# Edits to an antibody Fv against the plasminogen PAN domain

The target was the PAN domain of plasminogen from *Notamacropus eugenii*.

Target sequence: ESLENYIKTEGASLSNSQKKQFVASSTEECEALCEKETEFVCRSFEHYNKEQKCVIMSENSKTSSVERKRDVVLFEKRI

Starting Fv, numbered sequentially along each chain: VH: QITLKESGPTLVKPTQTLTLTCTFSGFSLSELGIQLSWIRQPPGKALEWLALILSNGNTLNNPSLKSRLTVTKDTSKNQVVLTMTNMDPVDTATYYCARYGYENAFDYWGQGTLVTVSS VL: DIQMTQSPSSLSTSVGDRVTITCRASQGISKQLAWYQQKPGKAPKLLIYEASKLQSGVASRFSGSGSGTDFTFTISSLQPEDVATYFCQQALVLPWTFGQGTKLEIK

Predicted complex (target, then binder):
Amino acid sequence: ESLENYIKTEGASLSNSQKKQFVASSTEECEALCEKETEFVCRSFEHYNKEQKCVIMSENSKTSSVERKRDVVLFEKRI
Amino acid sequence: QITLKESGPTLVKPTQTLTLTCTFSGFSLSELGIQLSWIRQPPGKALEWLALILSNGNTLNNPSLKSRLTVTKDTSKNQVVLTMTNMDPVDTATYYCARYGYENAFDYWGQGTLVTVSS
Amino acid sequence: DIQMTQSPSSLSTSVGDRVTITCRASQGISKQLAWYQQKPGKAPKLLIYEASKLQSGVASRFSGSGSGTDFTFTISSLQPEDVATYFCQQALVLPWTFGQGTKLEIK
């Protein structure tokens, strides 16, 4: 499935890496936003289920710091 | 063709509850990235976002009106319903339903319905 | 809440003139800004999304630019049918907020 190309990490967020954010109801919507992005190479996204928020980013955990954050799921594209 | 249309009362007395229905066609709230919002515009004033409903049925309300607003949907009828309690003359406005998509913008709007709150 | 401040509040100019309207956000919103046109008695119509991208079916004389806090909307050559009020909207943080509008008229 589409998310199989991502590494999922629950309770994690990339510090100071935010590029765009959206209202999104699911990780599938958030993944679609990352794949659709044309202004930068989207390498990861975070979904905030309680807030219904999606953040897409050009960074990943190899290029930015990871912090623990409740109610967030981080997805990073596999190499 | 994508269309949205607001329906409901045009005159409401202070303290009453307003119920407005948005009937839409040409798209589904089940489509990824599609959301529907209620937005109002007092005469001669700026637009104010009120609330949205997502494909999964979750809602988010403008904090300034949070306790007064309820948004529900009926997917079998292609309808979204706004309920707003304790209406006051300052709530007089044109009420719109509008679609929000991946563009991060309201790409389709209903024609709007003017709701007047007076004695 | 992010406040959106538009300038000017009204503008009167001639057909064929270049029109420039600005919008400033009280904090950074990247490029998550939309522009709408609203004619009297009508719902807003989306013109520009993501600060600079033209919505399908919108005339090419309309354009937008900017990032961060300062944004510009331009009509390259004003046409009679462009008489309307124009609003910006930030699309980054709920509650989404709108500028108070710029009323555009023909001399």

All structures and effects on binding were computed rather than measured.

## The VH loops and the VL rim

Variant 1, VH Leu32Ser + VH Asn56Asp, replaced residues that rested against target Glu29 and Ser25, respectively. The pair was predicted to disfavor binding strongly, and the starting design remained the reference. No reliable complex was obtained, so contacts could not explain the loss.

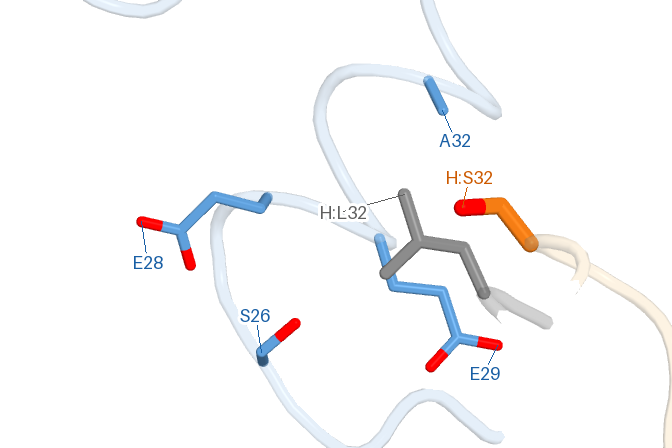
VH Leu32Ser near target Ser26, Glu28, Glu29 and Ala32, with the old side chain gray, the new one orange and target residues blue. These views use one predicted model apiece and draw its polar contacts as dashes; the discussion ignores those that don't recur across predictions.

Variant 2 was VH Ser55Asn + VL Val93Ile. The serine had hydrogen-bonded to target Ser25 and Glu29, and the valine had grazed target Gln21. Predicted binding came out about equal to the reference, which was retained. The asparagine only brushed Glu29 and the isoleucine made no steady contact, suggesting that the serine's bonds were dispensable.

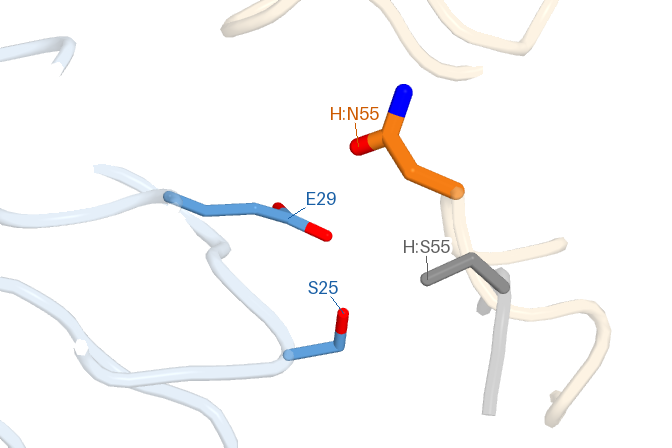
VH Ser55Asn with target Ser25 and Glu29.

Variant 3, VH Gln35Phe + VH Ser55Tyr, replaced the same serine and a glutamine that lay against target Val23 and hydrogen-bonded to its backbone. These edits strongly disfavored modelled binding and were dropped. The Fv could not be placed with confidence; one or both rings may have been too bulky.

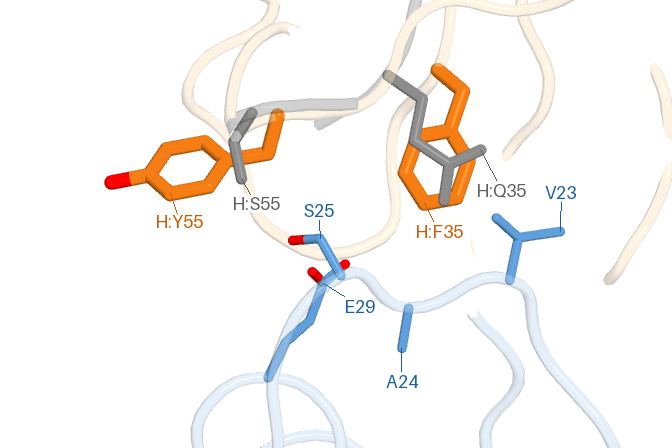
VH Gln35Phe + VH Ser55Tyr with target Val23, Ala24, Ser25 and Glu29.

Variant 4, VH Leu32Ser + VL Lys53Ser, removed the leucine on target Glu29 and a lysine that formed a salt bridge with target Glu39. Engagement was expected to be greatly impaired, and the reference stood. Again no reliable complex emerged. Both variants containing VH Leu32Ser fared badly, implicating the leucine without isolating it.

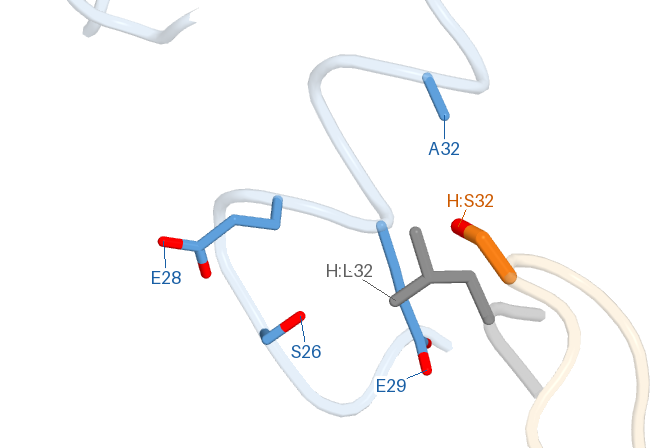
VH Leu32Ser with target Ser26, Glu28, Glu29 and Ala32.

Variant 5, VH Ser55Asn + VL Lys31Arg, changed the hydrogen-bonding serine and a lysine in marginal contact with target Glu39. The pair appeared binding-neutral in the model and was not kept. The asparagine skimmed target Glu29, and the arginine found no steady partner. VH Leu32 gained contacts with target Ala32 and Lys36, perhaps offsetting those VH Gln35 lost with target Val23.

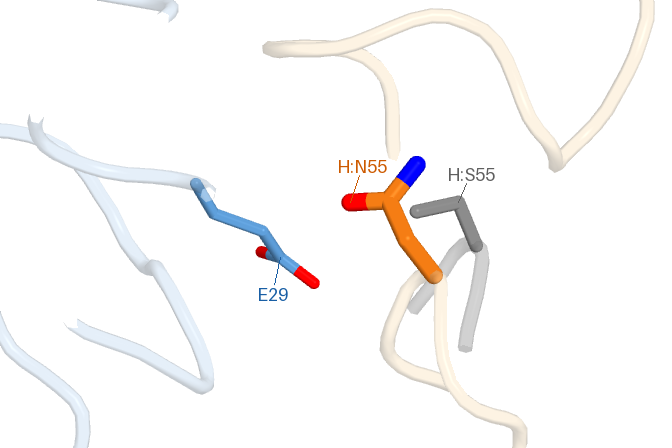
VH Ser55Asn near target Glu29, with the old binder overlaid on the new pose.

## The target helix and neighboring strands

Variant 6 was VH Gly33Tyr + VL Glu50Gln. The glycine backbone had hydrogen-bonded to target Glu29, while the glutamate had paired with target Lys20 close to target Glu37 and Glu39. Computed binding was about equal to the reference, which stayed. The tyrosine kept the backbone bond and covered target Phe22, Ala24, Glu29 and Leu33; the glutamine hydrogen-bonded to Lys20. Packing lost elsewhere, on target Val23 and Leu33, may have cancelled any gain.

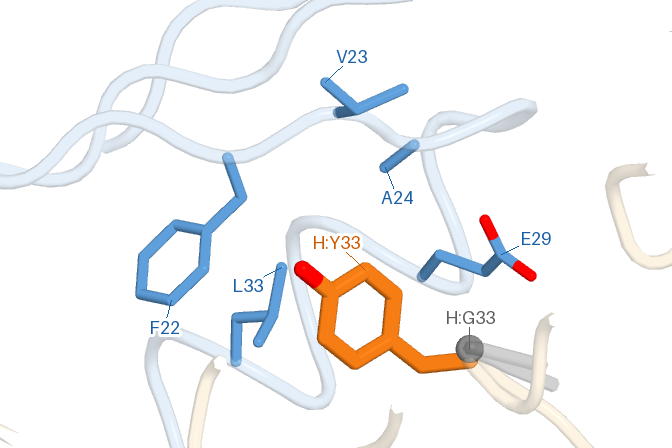
VH Gly33Tyr with target Phe22, Val23, Ala24, Glu29 and Leu33.

Variant 7, VH Gly33Leu + VL Val93Ile, changed the same glycine and the valine beside target Gln21. These edits favored predicted binding, and the variant became the reference. The leucine preserved the backbone bond and packed against target Glu29 and Leu33, whereas the isoleucine hardly reached Gln21. Added nonpolar contact with the helix was the likelier cause.

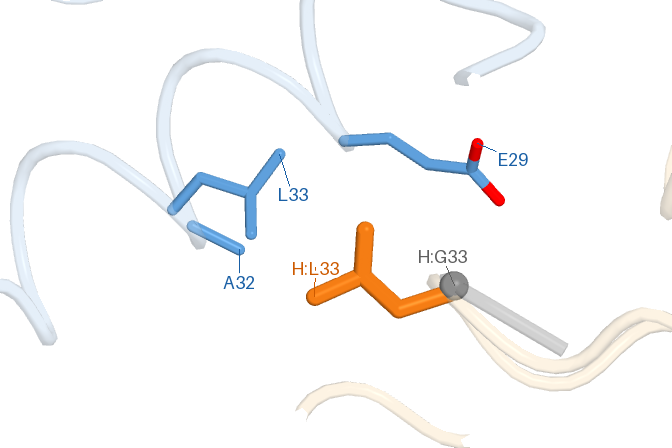
VH Gly33Leu with target Glu29, Ala32 and Leu33.

Variant 8, VH Leu33Gly + VL Trp96Ala, removed that leucine and a tryptophan lying on target Val23. Engagement was predicted to be preserved, and the reference was unchanged. The glycine only grazed target Glu29 and the alanine had no steady contact. VH Leu54 and VH Leu60 now packed against Val23, possibly compensating.

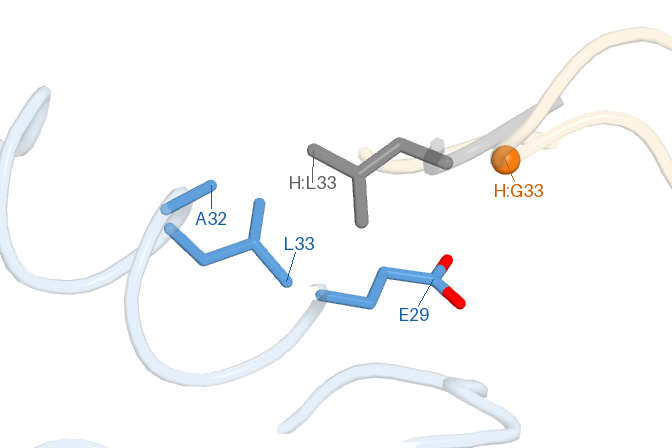
VH Leu33Gly with target Glu29, Ala32 and Leu33.

Variant 9 was VH Leu54Ile + VH Asn104Phe. The leucine had contacted target Ser25 and Gln52, and the asparagine target Phe22. Together the edits were predicted to disfavor binding strongly and were discarded. Yet the isoleucine kept both partners, and the phenylalanine reached target Phe22, Leu33 and Lys36. Although VH Asn58 lost its packing on Gln52, the contacts did not explain so large a decline.

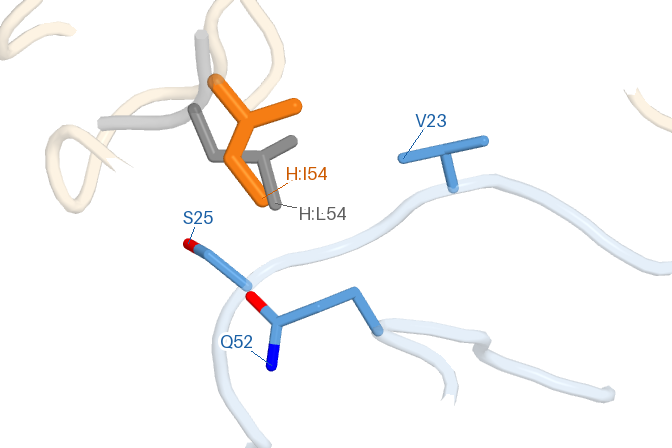
VH Leu54Ile with target Val23, Ser25 and Gln52.

Variant 10, VH Gln35Leu + VH Asn104Ile, replaced the glutamine bonded to the target Val23 backbone and the asparagine on target Phe22. Modelled binding came out level with the reference, and neither edit was kept. The leucine packed against Val23, and the isoleucine against target Phe22 and Leu33. Nonpolar contact may have balanced lost hydrogen bonding.

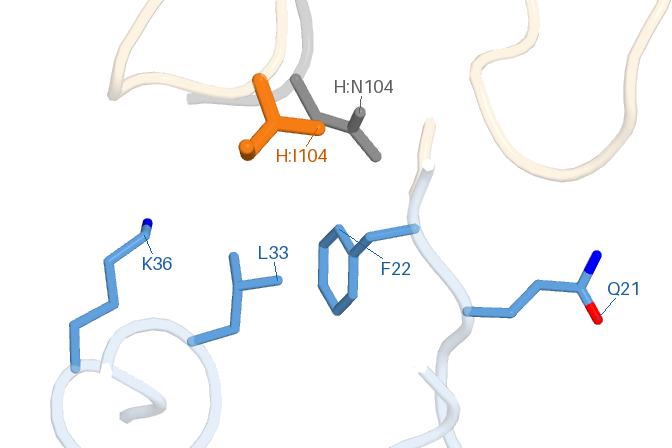
VH Asn104Ile with target Gln21, Phe22, Leu33 and Lys36.

Variant 11, VH Asn58Gln + VL Trp96Tyr, altered an asparagine that bonded to and packed against target Gln52, and the tryptophan on target Val23. The edits had a neutral influence on computed binding and were not adopted. The glutamine retained the hydrogen bond and the tyrosine only skimmed Val23, again suggesting that the tryptophan's packing was not essential.

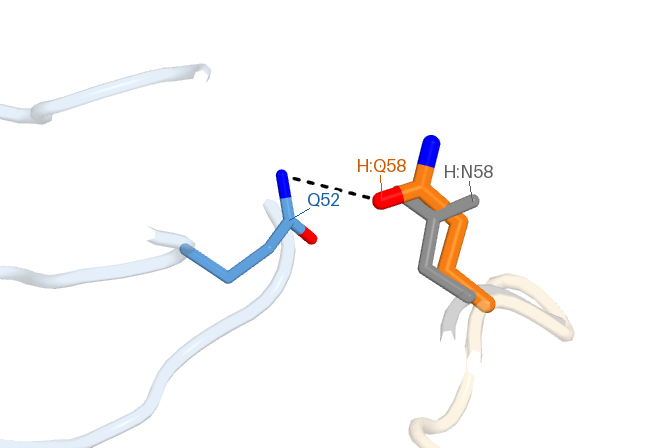
VH Asn58Gln with target Gln52.

## CDR-L2, CDR-H2 and adjoining loops

Variant 12 was VH Leu60Val + VL Glu50Tyr. The leucine had lightly touched target Val23, Glu51 and Gln52; the glutamate had formed a salt bridge with target Lys20 near target Glu39. Engagement was expected to be enhanced, and this variant became the reference. The tyrosine lay against Lys20 and Glu39, the valine grazed Gln52, and VH Leu33 extended onto target Ala32 and Lys36. Exchanging charge repulsion for aromatic packing plausibly outweighed the lost salt bridge.

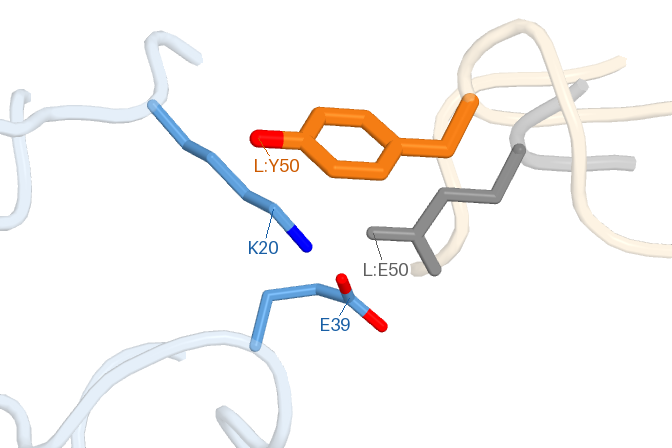
VL Glu50Tyr with target Lys20 and Glu39.

Variant 13, VH Ser55Asn + VL Tyr50Glu, replaced that tyrosine and the serine bonded to target Glu29. The pair appeared to disfavor binding in the model and was dropped. The asparagine bonded to target Ser25, and the glutamate regained its bridge to target Lys20 but again sat near target Glu39. VH Leu33 also lost some helix contact. Since earlier variants had tolerated VH Ser55Asn, the glutamate was probably responsible.

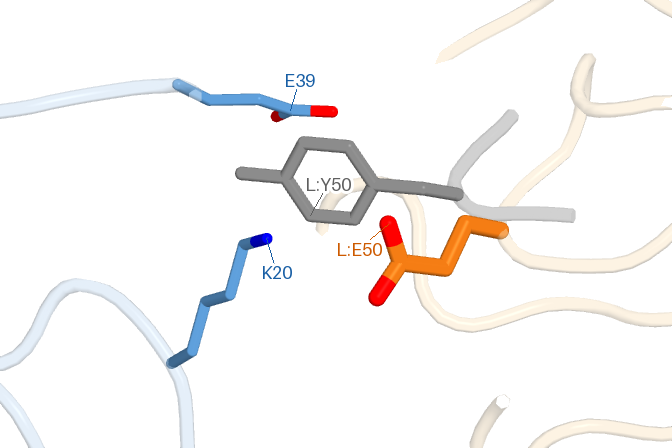
VL Tyr50Glu with target Lys20 and Glu39.

Variant 14, VH Val60Gln + VL Leu92Ser, changed the valine near target Gln52 and a leucine that met target Gln21 through packing and a backbone hydrogen bond. Predicted binding came out weaker than for the reference, which stood. The glutamine bonded to the target Glu51 backbone, and the serine kept the backbone bond and added another to Gln21. These polar contacts, which compete with water, may not have repaid the lost packing.

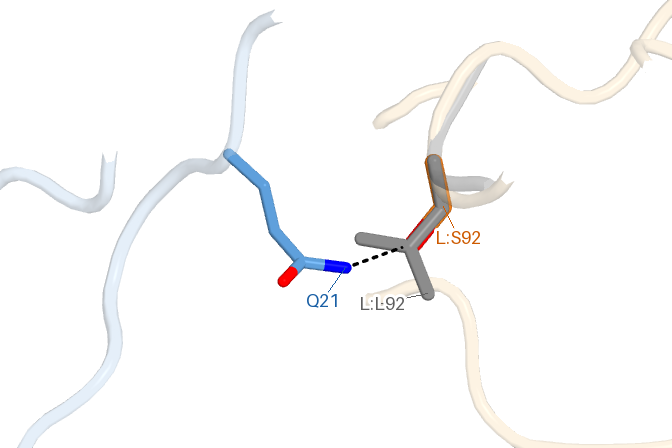
VL Leu92Ser with target Gln21.

Variant 15, VH Leu33Gly + VL Leu94Ile, replaced one leucine spanning target Glu29, Ala32, Leu33 and Lys36 and another on target Val23. The edits strongly disfavored computed binding and were discarded. The isoleucine still contacted Val23, but the glycine kept only its backbone bond. Lost helix packing was a likely cause, although variant 8 had tolerated the same reversion, so the background or the second edit probably mattered too.

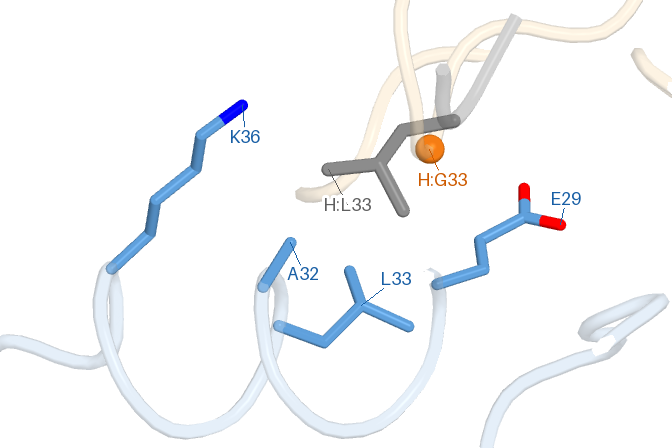
VH Leu33Gly with target Glu29, Ala32, Leu33 and Lys36.

Variant 16, VH Ser55Asn + VH Val60Leu, changed the serine bonded to target Glu29 and the valine grazing target Gln52. Engagement was predicted to be slightly enhanced, making this the reference. The asparagine made only faint contacts, while the leucine packed against Gln52. VH Leu52 reached target Val23 and the VH Asn56 backbone bonded to target Ser25, perhaps just outweighing the hydrogen bonds lost at Glu29.

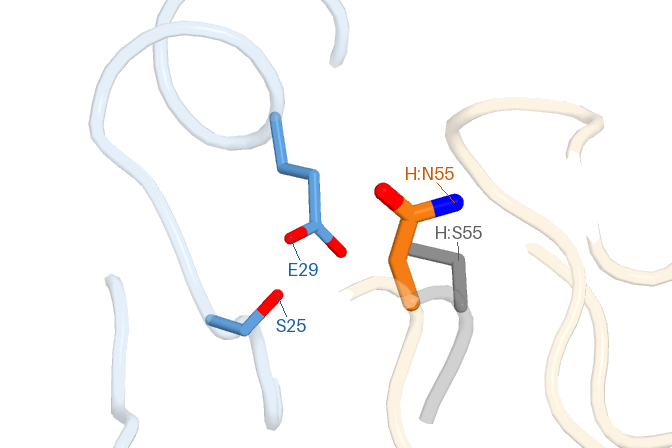
VH Ser55Asn with target Ser25 and Glu29.

Variant 17, VH Asn56Gly + VH Leu60Tyr, replaced the asparagine on target Ser25 and the leucine on target Gln52. The pair was predicted to disfavor binding strongly and was not kept. The tyrosine still contacted Gln52, but the glycine scarcely reached Ser25, and VH Leu54 traded both residues for target Val23. A loosened CDR-H2 contact may have been responsible.

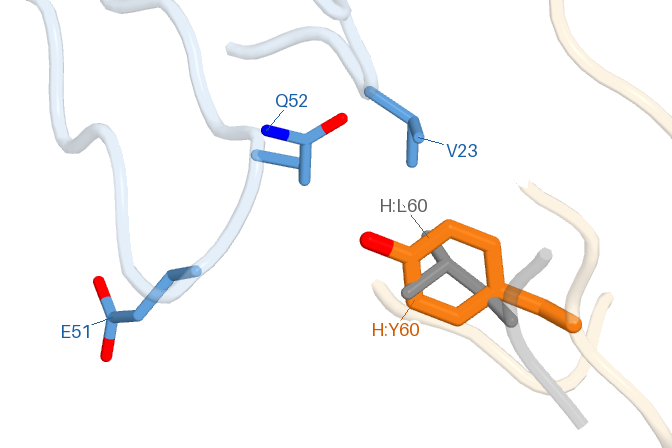
VH Leu60Tyr with target Val23, Glu51 and Gln52.

## The whole interface

The best design was variant 16, with far stronger predicted binding than the start. It carried VH Gly33Leu + VH Ser55Asn + VL Glu50Tyr + VL Val93Ile, and its interface was modelled with confidence.

Final sequence: VH: QITLKESGPTLVKPTQTLTLTCTFSGFSLSELLIQLSWIRQPPGKALEWLALILNNGNTLNNPSLKSRLTVTKDTSKNQVVLTMTNMDPVDTATYYCARYGYENAFDYWGQGTLVTVSS VL: DIQMTQSPSSLSTSVGDRVTITCRASQGISKQLAWYQQKPGKAPKLLIYYASKLQSGVASRFSGSGSGTDFTFTISSLQPEDVATYFCQQALILPWTFGQGTKLEIK

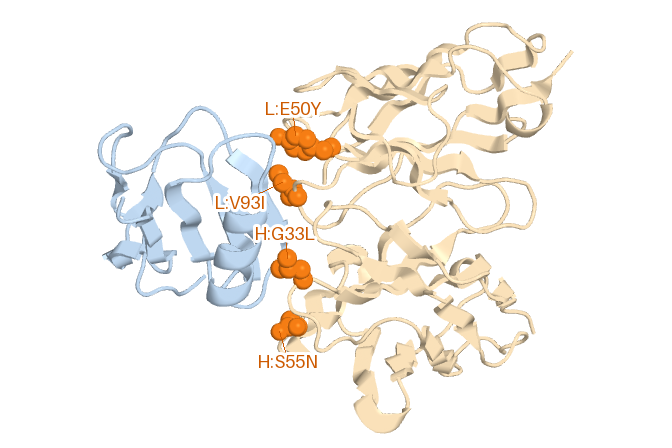
The final complex, with the target pale blue, the binder pale orange and side chains that differ from the start as orange spheres.

Because edits came in pairs, preferences at single positions remained inferences. The predictions chiefly favored leucine at VH 33, lying along the target helix from Glu29 to Lys36, and tyrosine at VL 50, uncharged and packed against target Lys20 and Glu39. They also favored keeping VH Leu32 on target Glu29, VH Leu54 and VH Asn56 on target Ser25, and VL Leu92 on target Gln21. Amides at VH 35, VH 104 and VL 32 bonded to the backbone of the target strand, while nonpolar side chains surrounded target Val23. VH 58 and VL 96 tolerated change, as did VH 35 and VH 104 when both became aliphatic.

The predictions disfavored variants that shortened VH 32, VH 56 or VL 92, returned an acid to VL 50, or placed aromatic rings at VH 35, 55, 60 or 104. Additional contacts alone did not ensure stronger predicted binding.